# Minibinder variants against a pyridoxamine 5'-phosphate oxidase family protein

The target was a pyridoxamine 5'-phosphate oxidase family protein from Actinomycetes.

Target sequence: MSADADTTTGNAEITEQDVRNKLTGILATTSIDLATSKDGVNWCSSAFFAHLDDDPFRLTLILESGGRTLEALRANPNVGIKVVSGGFTDPFAQGLATVEVRDPADREETFQALVQKEPMIEPFFATPVEALLVHVDWWRVTHVGAGWLPGRRLDRVSA

Starting minibinder: MTRKEAQVRLVYAIYRYAVKRGQLDENDERGRKFLRYHLKAVEDNDPKGLKVIRTLADIFEDDDDEEFIKFL

The two are predicted to dock like this:
């Protein structure tokens, strides 16, 4: 397909809704990668996660209470995030977010969301864990196999 | 050792470590379902199940890394 000045090629433009739909598909995958930092020392980890209220900018996850990821996030709530749905040609999303440790009264929502998404993880809540909210500021959605390179930005819509 | 053999060893290492931590029980059905599900994911090269296995291997931060290695 030629991209030169043809109005039909304009109809092939990636819309904000296309980006939202792709992101929703990506967020169906099981885990999220976290890039944390404390005192200039970086750490990369993974967690099971879900998004809440059908909102791709409001995520929730659990972390072990004594783990280095939670320790870093308590000191510095800024986190880089990445969700990879497959191999090289499959879509993935990257973003910047801040985290909040949930009050114990609210953690049941996190557990239910995670287990509904991947029931096999329920036994792993039996050791001390904390539930977190992840407030995503923006995503960049990349899909090399569909020609989405560079990735497409999706910002959280301020209420 | 083949990639599948290494993945099988990882599934068993995660299982045994989770049992030690009290997250799974070797005497109940949930432990057996965990093994069946993930061993089948390895056999079938199922990307969703393999992702769960990898994520489980990453989440154990309460213990020394050398403690987990004992189960590999």
């Amino acid at each position: 397909m030629s991209a030169d000045a043809d109005t039909t090629t304009g109809n092939a433009e990636i819309t904000e809704q296309d980006v939202r739909n792709k992101l929703t598909g990506i967020l169906a995958t099981t885990s999220i990668d976290l890039a944390t930092s404390k005192d200039g020392v970086n750490w990369c980890s993974s967690a099971f996660f879900a998004h809440l209220d059908d909102d791709p900018f409001r995520l929730t996850l659990i972390l072990e209470s004594g783990g280095r990821t939670l320790e870093a996030l308590r000191a510095n709530p800024n986190v880089g995030i990445k969700v990879v749905s497959g191999g090289f040609t499959d879509p993935f999303a990257q973003g910047l977010a801040t985290v909040e440790v949930r009050d114990p009264a609210d953690r049941e929502e996190t557990f239910q969301a995670l287990v509904q998404k991947e029931p096999m993880i329920e036994p792993f809540f039996a050791t001390p864990v904390e539930a977190l909210l992840v407030h995503v500021d923006w995503w960049r959605v990349t899909h090399v196999g569909a020609g989405w390179l560079p990735g497409r930005r999706l910002d959280r819509v301020s209420a | 050792m083949t990639r599948k053999e290494a993945q099988v060893r990882l599934v068993y290492a995660i299982y045994r470590y989770a049992v030690k931590r009290g997250q799974l029980d070797e005497n109940d059905e949930r432990g057996r379902k965990f093994l069946r599900y993930h061993l089948k994911a390895v056999e079938d090269n199922d990307p969703k199940g393999l992702k769960v296995i990898r994520t489980l291997a990453d989440i154990f931060e309460d213990d020394d890394d050398e403690e987990f290695i004992k189960f590999l």

All structures and binding outcomes below were computed, and none was measured experimentally.

## 1. V52H

V52, in binder helix 3, rested against target T30, F48 and E118. Compared with the starting design, the predicted binding outcome for V52H was a wash.

H52 kept the same neighbors and added a hydrogen bond to target T30, while binder K51 reached target S31. However, binder I59 lost contact with target F48, and binder E61 lost its backbone hydrogen bond to target E64. These changes may have offset one another. The starting design remained the current lead.

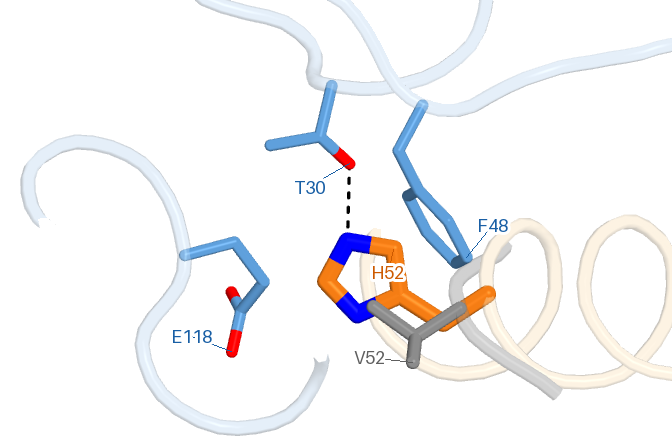
V52H beside target T30, F48 and E118, with the old side chain in gray, the new one in orange and target residues in blue. Each close-up shows one of several predicted models, with close polar atoms joined by dashes; the discussion ignores those that don't recur across predictions.

## 2. R21Y/D58N

R21, in binder helix 1, formed a salt bridge with target E64 and touched T127. Binder D58, in helix 3, lay against target S45 and S46, hydrogen-bonding to the side chain and backbone of S46. The binder with R21Y/D58N was a weaker predicted hit than the current lead.

No reliable pose emerged, and the pair was dropped. Tyrosine cannot form arginine's salt bridge, and neutral asparagine usually accepts hydrogen bonds less strongly than aspartate, so either substitution could have been responsible.

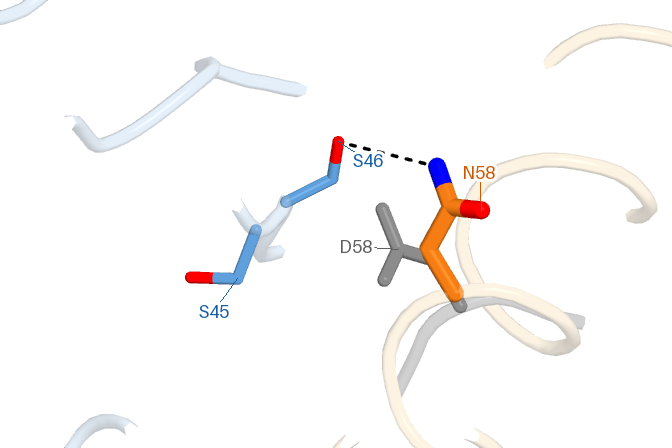
D58N with target S45 and S46.

## 3. F34Y/F60H

Binder F34 in helix 2 and F60 in helix 3 both leaned on target F124. Following F34Y/F60H, modelled binding was reduced.

The binder's placement was too uncertain to assign contacts. Both substitutions put polar groups into side chains that had met a nonpolar ring, which may have made burial less favorable. Their effects could not be separated, and neither was kept.

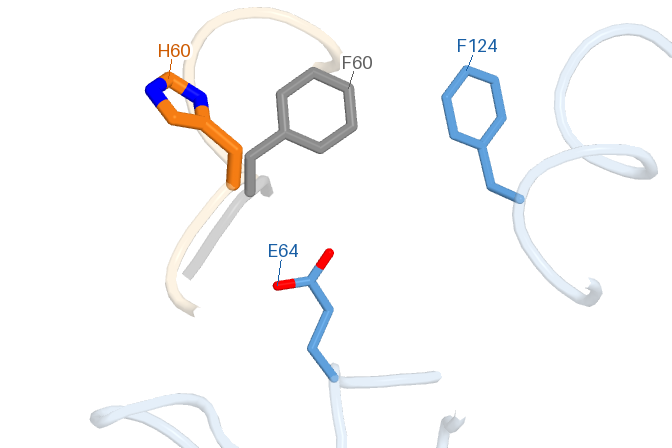
F60H with target E64 and F124.

## 4. Q23L/D58Y

Q23, in the loop after binder helix 1, lay against target F124 and T127, hydrogen-bonding to the F124 backbone and to T127. Binder D58 touched target S45 and hydrogen-bonded to S46. Against the current lead, Q23L/D58Y was logged as worse in predicted binding.

The design gave no dependable pose and was set aside. Leucine's side chain cannot hydrogen-bond, and tyrosine may have been too bulky beside the target serines, so both positions were suspect.

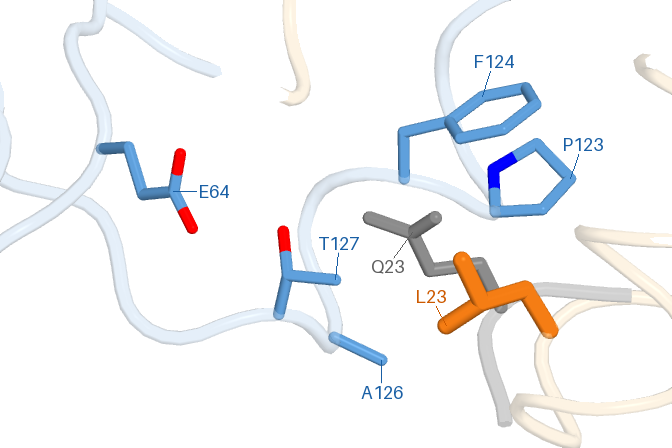
Q23L near target P123, F124 and T127.

## 5. Q23W

This design changed only binder Q23, the hydrogen-bond partner of target T127 and the F124 backbone. With Q23W made, binding was expected to be poorer than for the current lead.

Its contacts could not be modelled with confidence. A large, rigid indole probably could not reproduce the hydrogen bonds of glutamine's flexible amide. Q23 was retained.

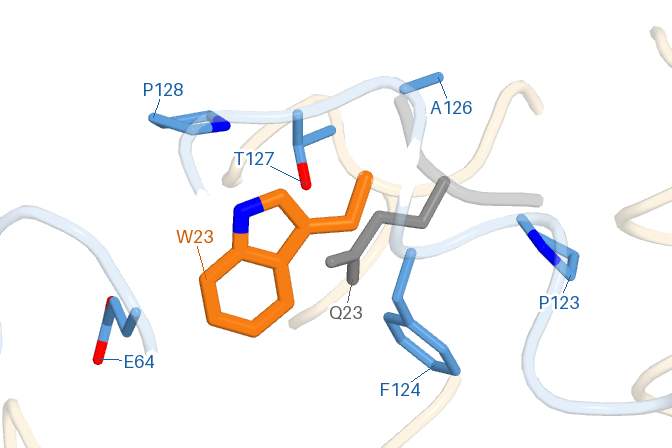
Q23W near target P123, F124, T127 and P128.

## 6. Q23V

Valine replaced the same binder glutamine, beside target F124 and T127. Q23V left the design a weaker predicted binder than the current lead.

The pose was again unresolved, and the substitution was discarded. That small and large hydrophobic residues both fared poorly suggested that the missing amide mattered more than size.

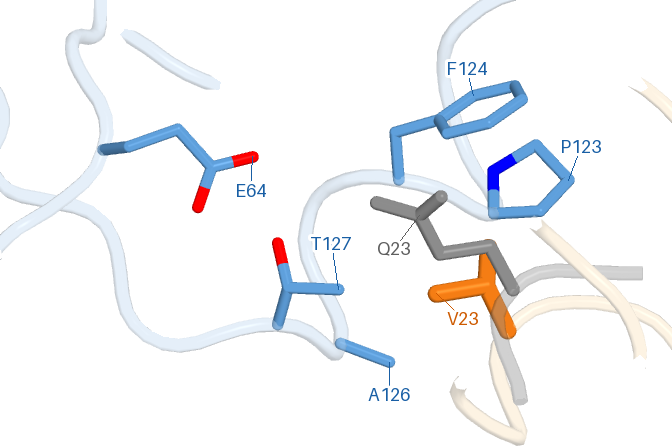
Q23V near target P123, F124 and T127.

## 7. L24V

Binder L24, next along the loop, sat against target P123. Relative to the current lead, the computed binding outcome for L24V was a loss.

There was no trustworthy pose to inspect. Valine is also nonpolar, but it is shorter and branches nearer the backbone, so it may have fallen short of the proline or altered the loop's shape. The starting design stayed the current lead.

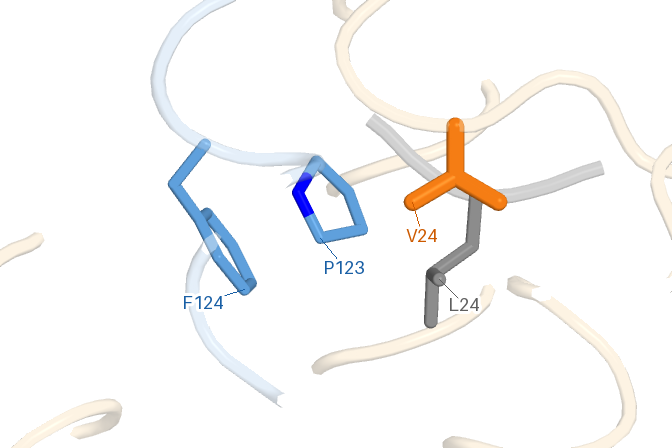
L24V with target P123 and F124.

## 8. F34I/E61R

Binder F34 touched target F124. Binder E61, in helix 3, lay against target G67 and hydrogen-bonded to W43, T69 and the backbone of R68 and T69, while its own backbone bonded to target E64. The binder with F34I/E61R was a stronger predicted hit than the current lead.

I34 settled against target P123, and R61 made no persistent target contact. Neighboring binder D62 took over the hydrogen bonds to target W43 and T69, so that site still held a carboxylate. Binder T55 gained contact with target S46, while binder H38 lost target M120.

Aspartate may have suited the polar site better, or isoleucine may have fitted the target helix better, but neither substitution was tested alone. Both were carried into the new lead.

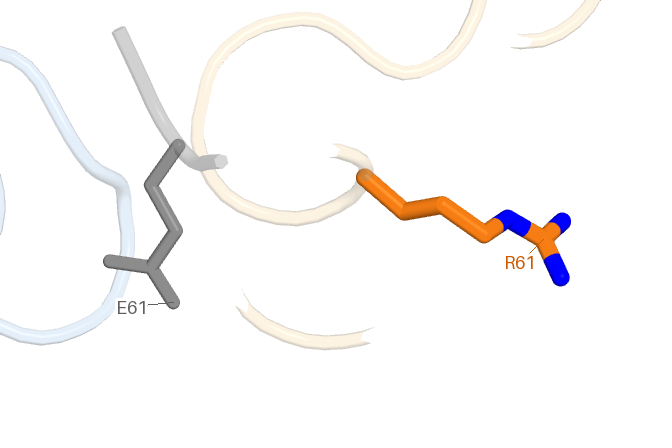
E61R, with the old binder overlaid on the new pose and no target residue near enough to draw.

## 9. Q23I

In the F34I/E61R lead, binder Q23 still hydrogen-bonded to target T127 and the F124 backbone. Following Q23I, predicted binding was reduced.

I23 touched target P123, F124 and T127 but made no hydrogen bonds. Binder A18, R21 and R30 also lost their packing against target F124, T127 and P123, respectively. The glutamine's bonds probably helped hold the surrounding binder surface against the target. Q23I was not kept.

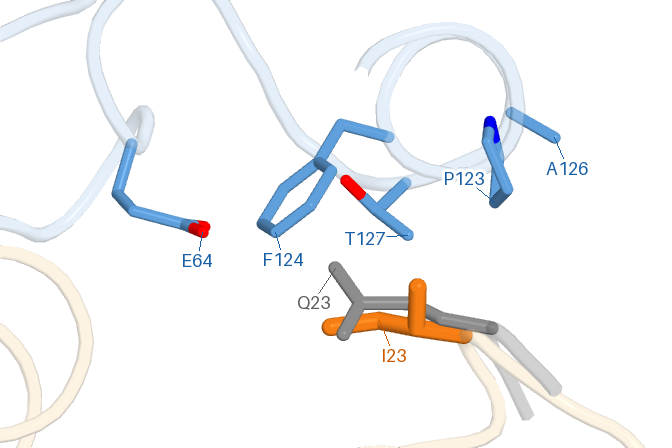
Q23I with target P123, F124 and T127.

## 10. Q23I/K48S

Binder K48, in helix 3, formed a salt bridge with target E118, while binder Q23 engaged target F124 and T127. Q23I/K48S was logged as far worse than the current lead in computed binding.

The complex could not be placed reliably. The drop was larger than for Q23I alone in the same background, suggesting a further cost from removing the lysine's charge. The current lead was unchanged.

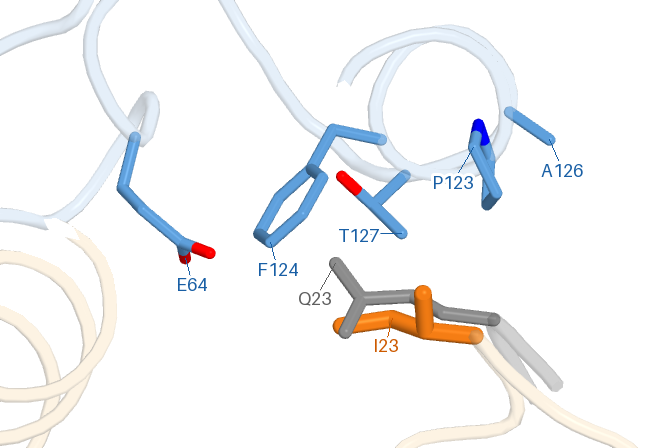
Q23I from the paired design, near target P123, F124 and T127.

## 11. V52I

In the current lead, binder V52 contacted target F48 and E118. With V52I made, binding was expected to be better.

I52 had the same partners, so the contacts alone did not explain the gain. Its extra carbon may have filled the space beside target F48 more snugly, with a nonpolar shape that histidine had not offered. V52I joined F34I/E61R in the current lead.

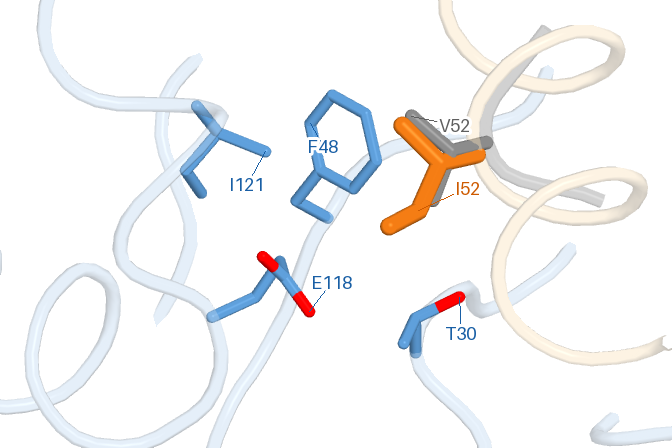
V52I among target T30, F48, E118 and I121.

## 12. Q23I

With I52 in place, binder Q23 retained its hydrogen bonds to target T127 and the F124 backbone. Q23I left this design a far weaker predicted binder than the current lead.

I23 again lay against target P123, F124 and T127 without hydrogen-bonding. Binder A18 lost target F124, binder R21 lost target T127, and binder I34 lost target P123. The repeated loss of nearby packing supported an anchoring role for glutamine, which stayed.

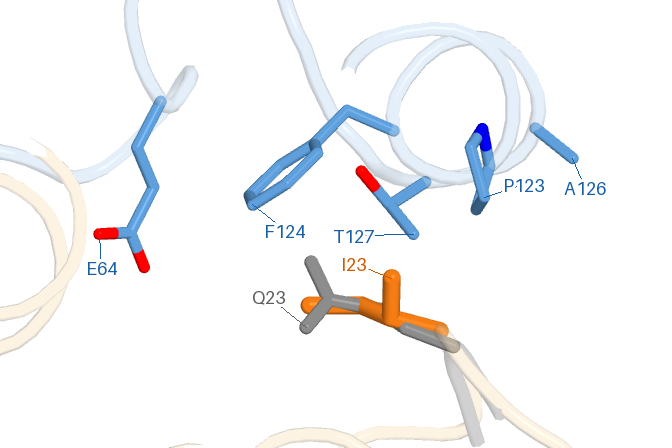
Q23I in the I52 background, with target P123, F124 and T127.

## 13. D62F

Binder D62, in helix 3, hydrogen-bonded to target W43 and to both the side chain and backbone of T69. Against the current lead, the modelled binding outcome for D62F was a large loss.

F62 merely rested on target G67. A phenyl ring cannot replace a carboxylate's hydrogen bonds, and with arginine at binder position 61, the glutamate that once served this site was also absent. The target's donors were probably left without a binder partner. D62 was retained.

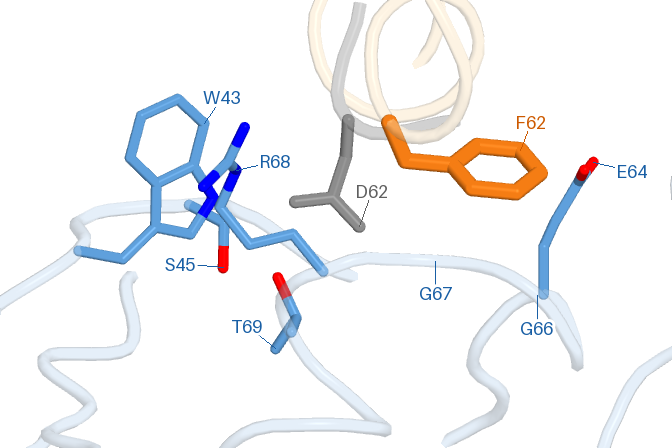
D62F with target W43, G67, R68 and T69.

## 14. K48S

This design changed only binder K48, the salt-bridge partner of target E118. The binder with K48S was a much weaker predicted hit than the current lead.

S48 had no lasting contact with the target. Binder K51 lost its packing against target T29, although binder R21 gained a hydrogen bond to target T127. Short, uncharged serine apparently could not stand in for lysine opposite the glutamate, in agreement with design 10. K48S was dropped.

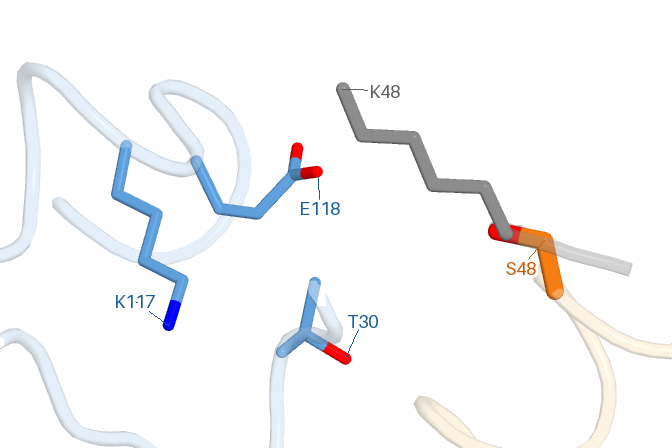
K48S with target T30, K117 and E118.

## 15. D63V

Binder D63, in helix 3, sat close to target E64, which is also negatively charged. Following D63V, predicted binding was greatly enhanced over the current lead.

V63 packed against target E64. The substitution probably relieved charge repulsion while supplying a small nonpolar surface for the glutamate to lie against. D63V was carried forward with F34I/V52I/E61R.

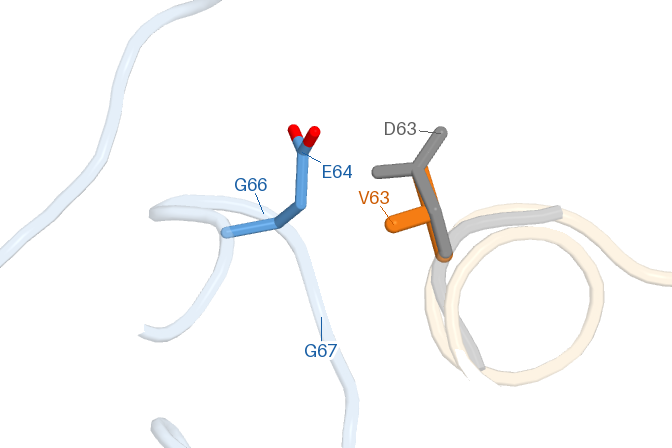
D63V with target E64, G66 and G67.

## 16. Q23I/K51R

Binder K51, in helix 3, touched target T29 and hydrogen-bonded to the backbone of target V84. Binder Q23 still bonded to target F124 and T127. Against the current lead, Q23I/K51R was logged as worse in predicted binding.

R51 kept the contact with target T29 but lost the bond to V84, and I23 only packed against target P123, F124 and T127. Binder A18, R21 and H38 lost contact with target F124, T127 and M120, respectively. Given its earlier results, Q23I could have accounted for the decline, leaving the effect of K51R uncertain. Neither was kept.

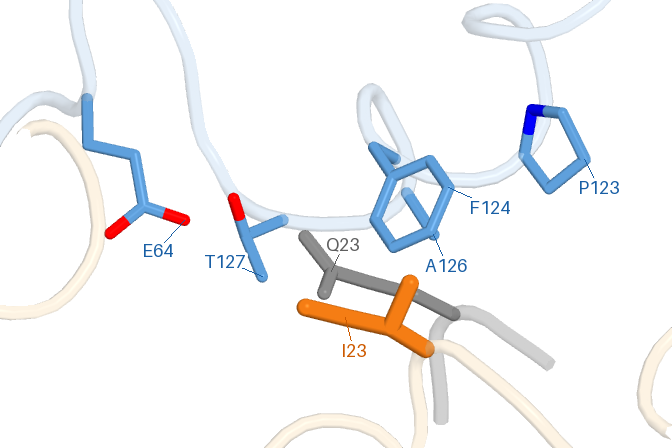
Q23I from the design also carrying K51R, with target P123, F124 and T127.

## The best design and what the target favored

The best design carried F34I/V52I/E61R/D63V. It was predicted to bind far better than the start, and its interface was modelled with confidence.

Final sequence: MTRKEAQVRLVYAIYRYAVKRGQLDENDERGRKILRYHLKAVEDNDPKGLKIIRTLADIFRDVDDEEFIKFL

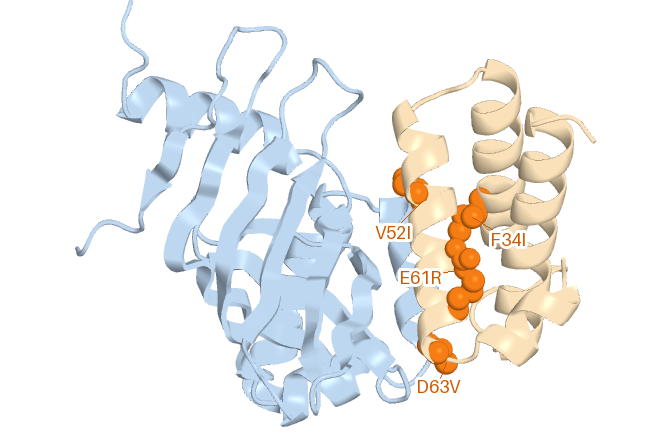
The whole final complex, with the target in pale blue, the binder in pale orange and side chains that differ from the start as orange spheres.

The predictions favored a hydrophobic face on binder helix 3, with I52, L56 and I59 against target F48, and L56 and F60 against target F124. At position 52, isoleucine outperformed valine, while histidine only matched it. Binder A18, L24, I34, Y37 and H38 covered the target patch formed by M120, P123 and F124, and leucine was preferred to valine at position 24.

Around this core, the predictions favored specific polar partners: glutamine at binder 23 for target T127 and the F124 backbone, lysine at binder 48 for target E118, and aspartate at binder 62 for target W43, T69 and the R68 backbone. At binder 63, neutral valine suited target E64 far better than aspartate did.

The final model also paired binder R21 and R30 with target E64 and E122, and hydrogen-bonded binder K51, T55 and D58 to target V84, S31 and S46, respectively. No single substitution tested these, nor separated the contributions of F34I and E61R.

Overall, the predictions argued against trading the hydrogen bonds of binder Q23 or D62 for hydrophobic contact, removing the positive charge opposite target E118, or placing an acid at binder 63 beside target E64.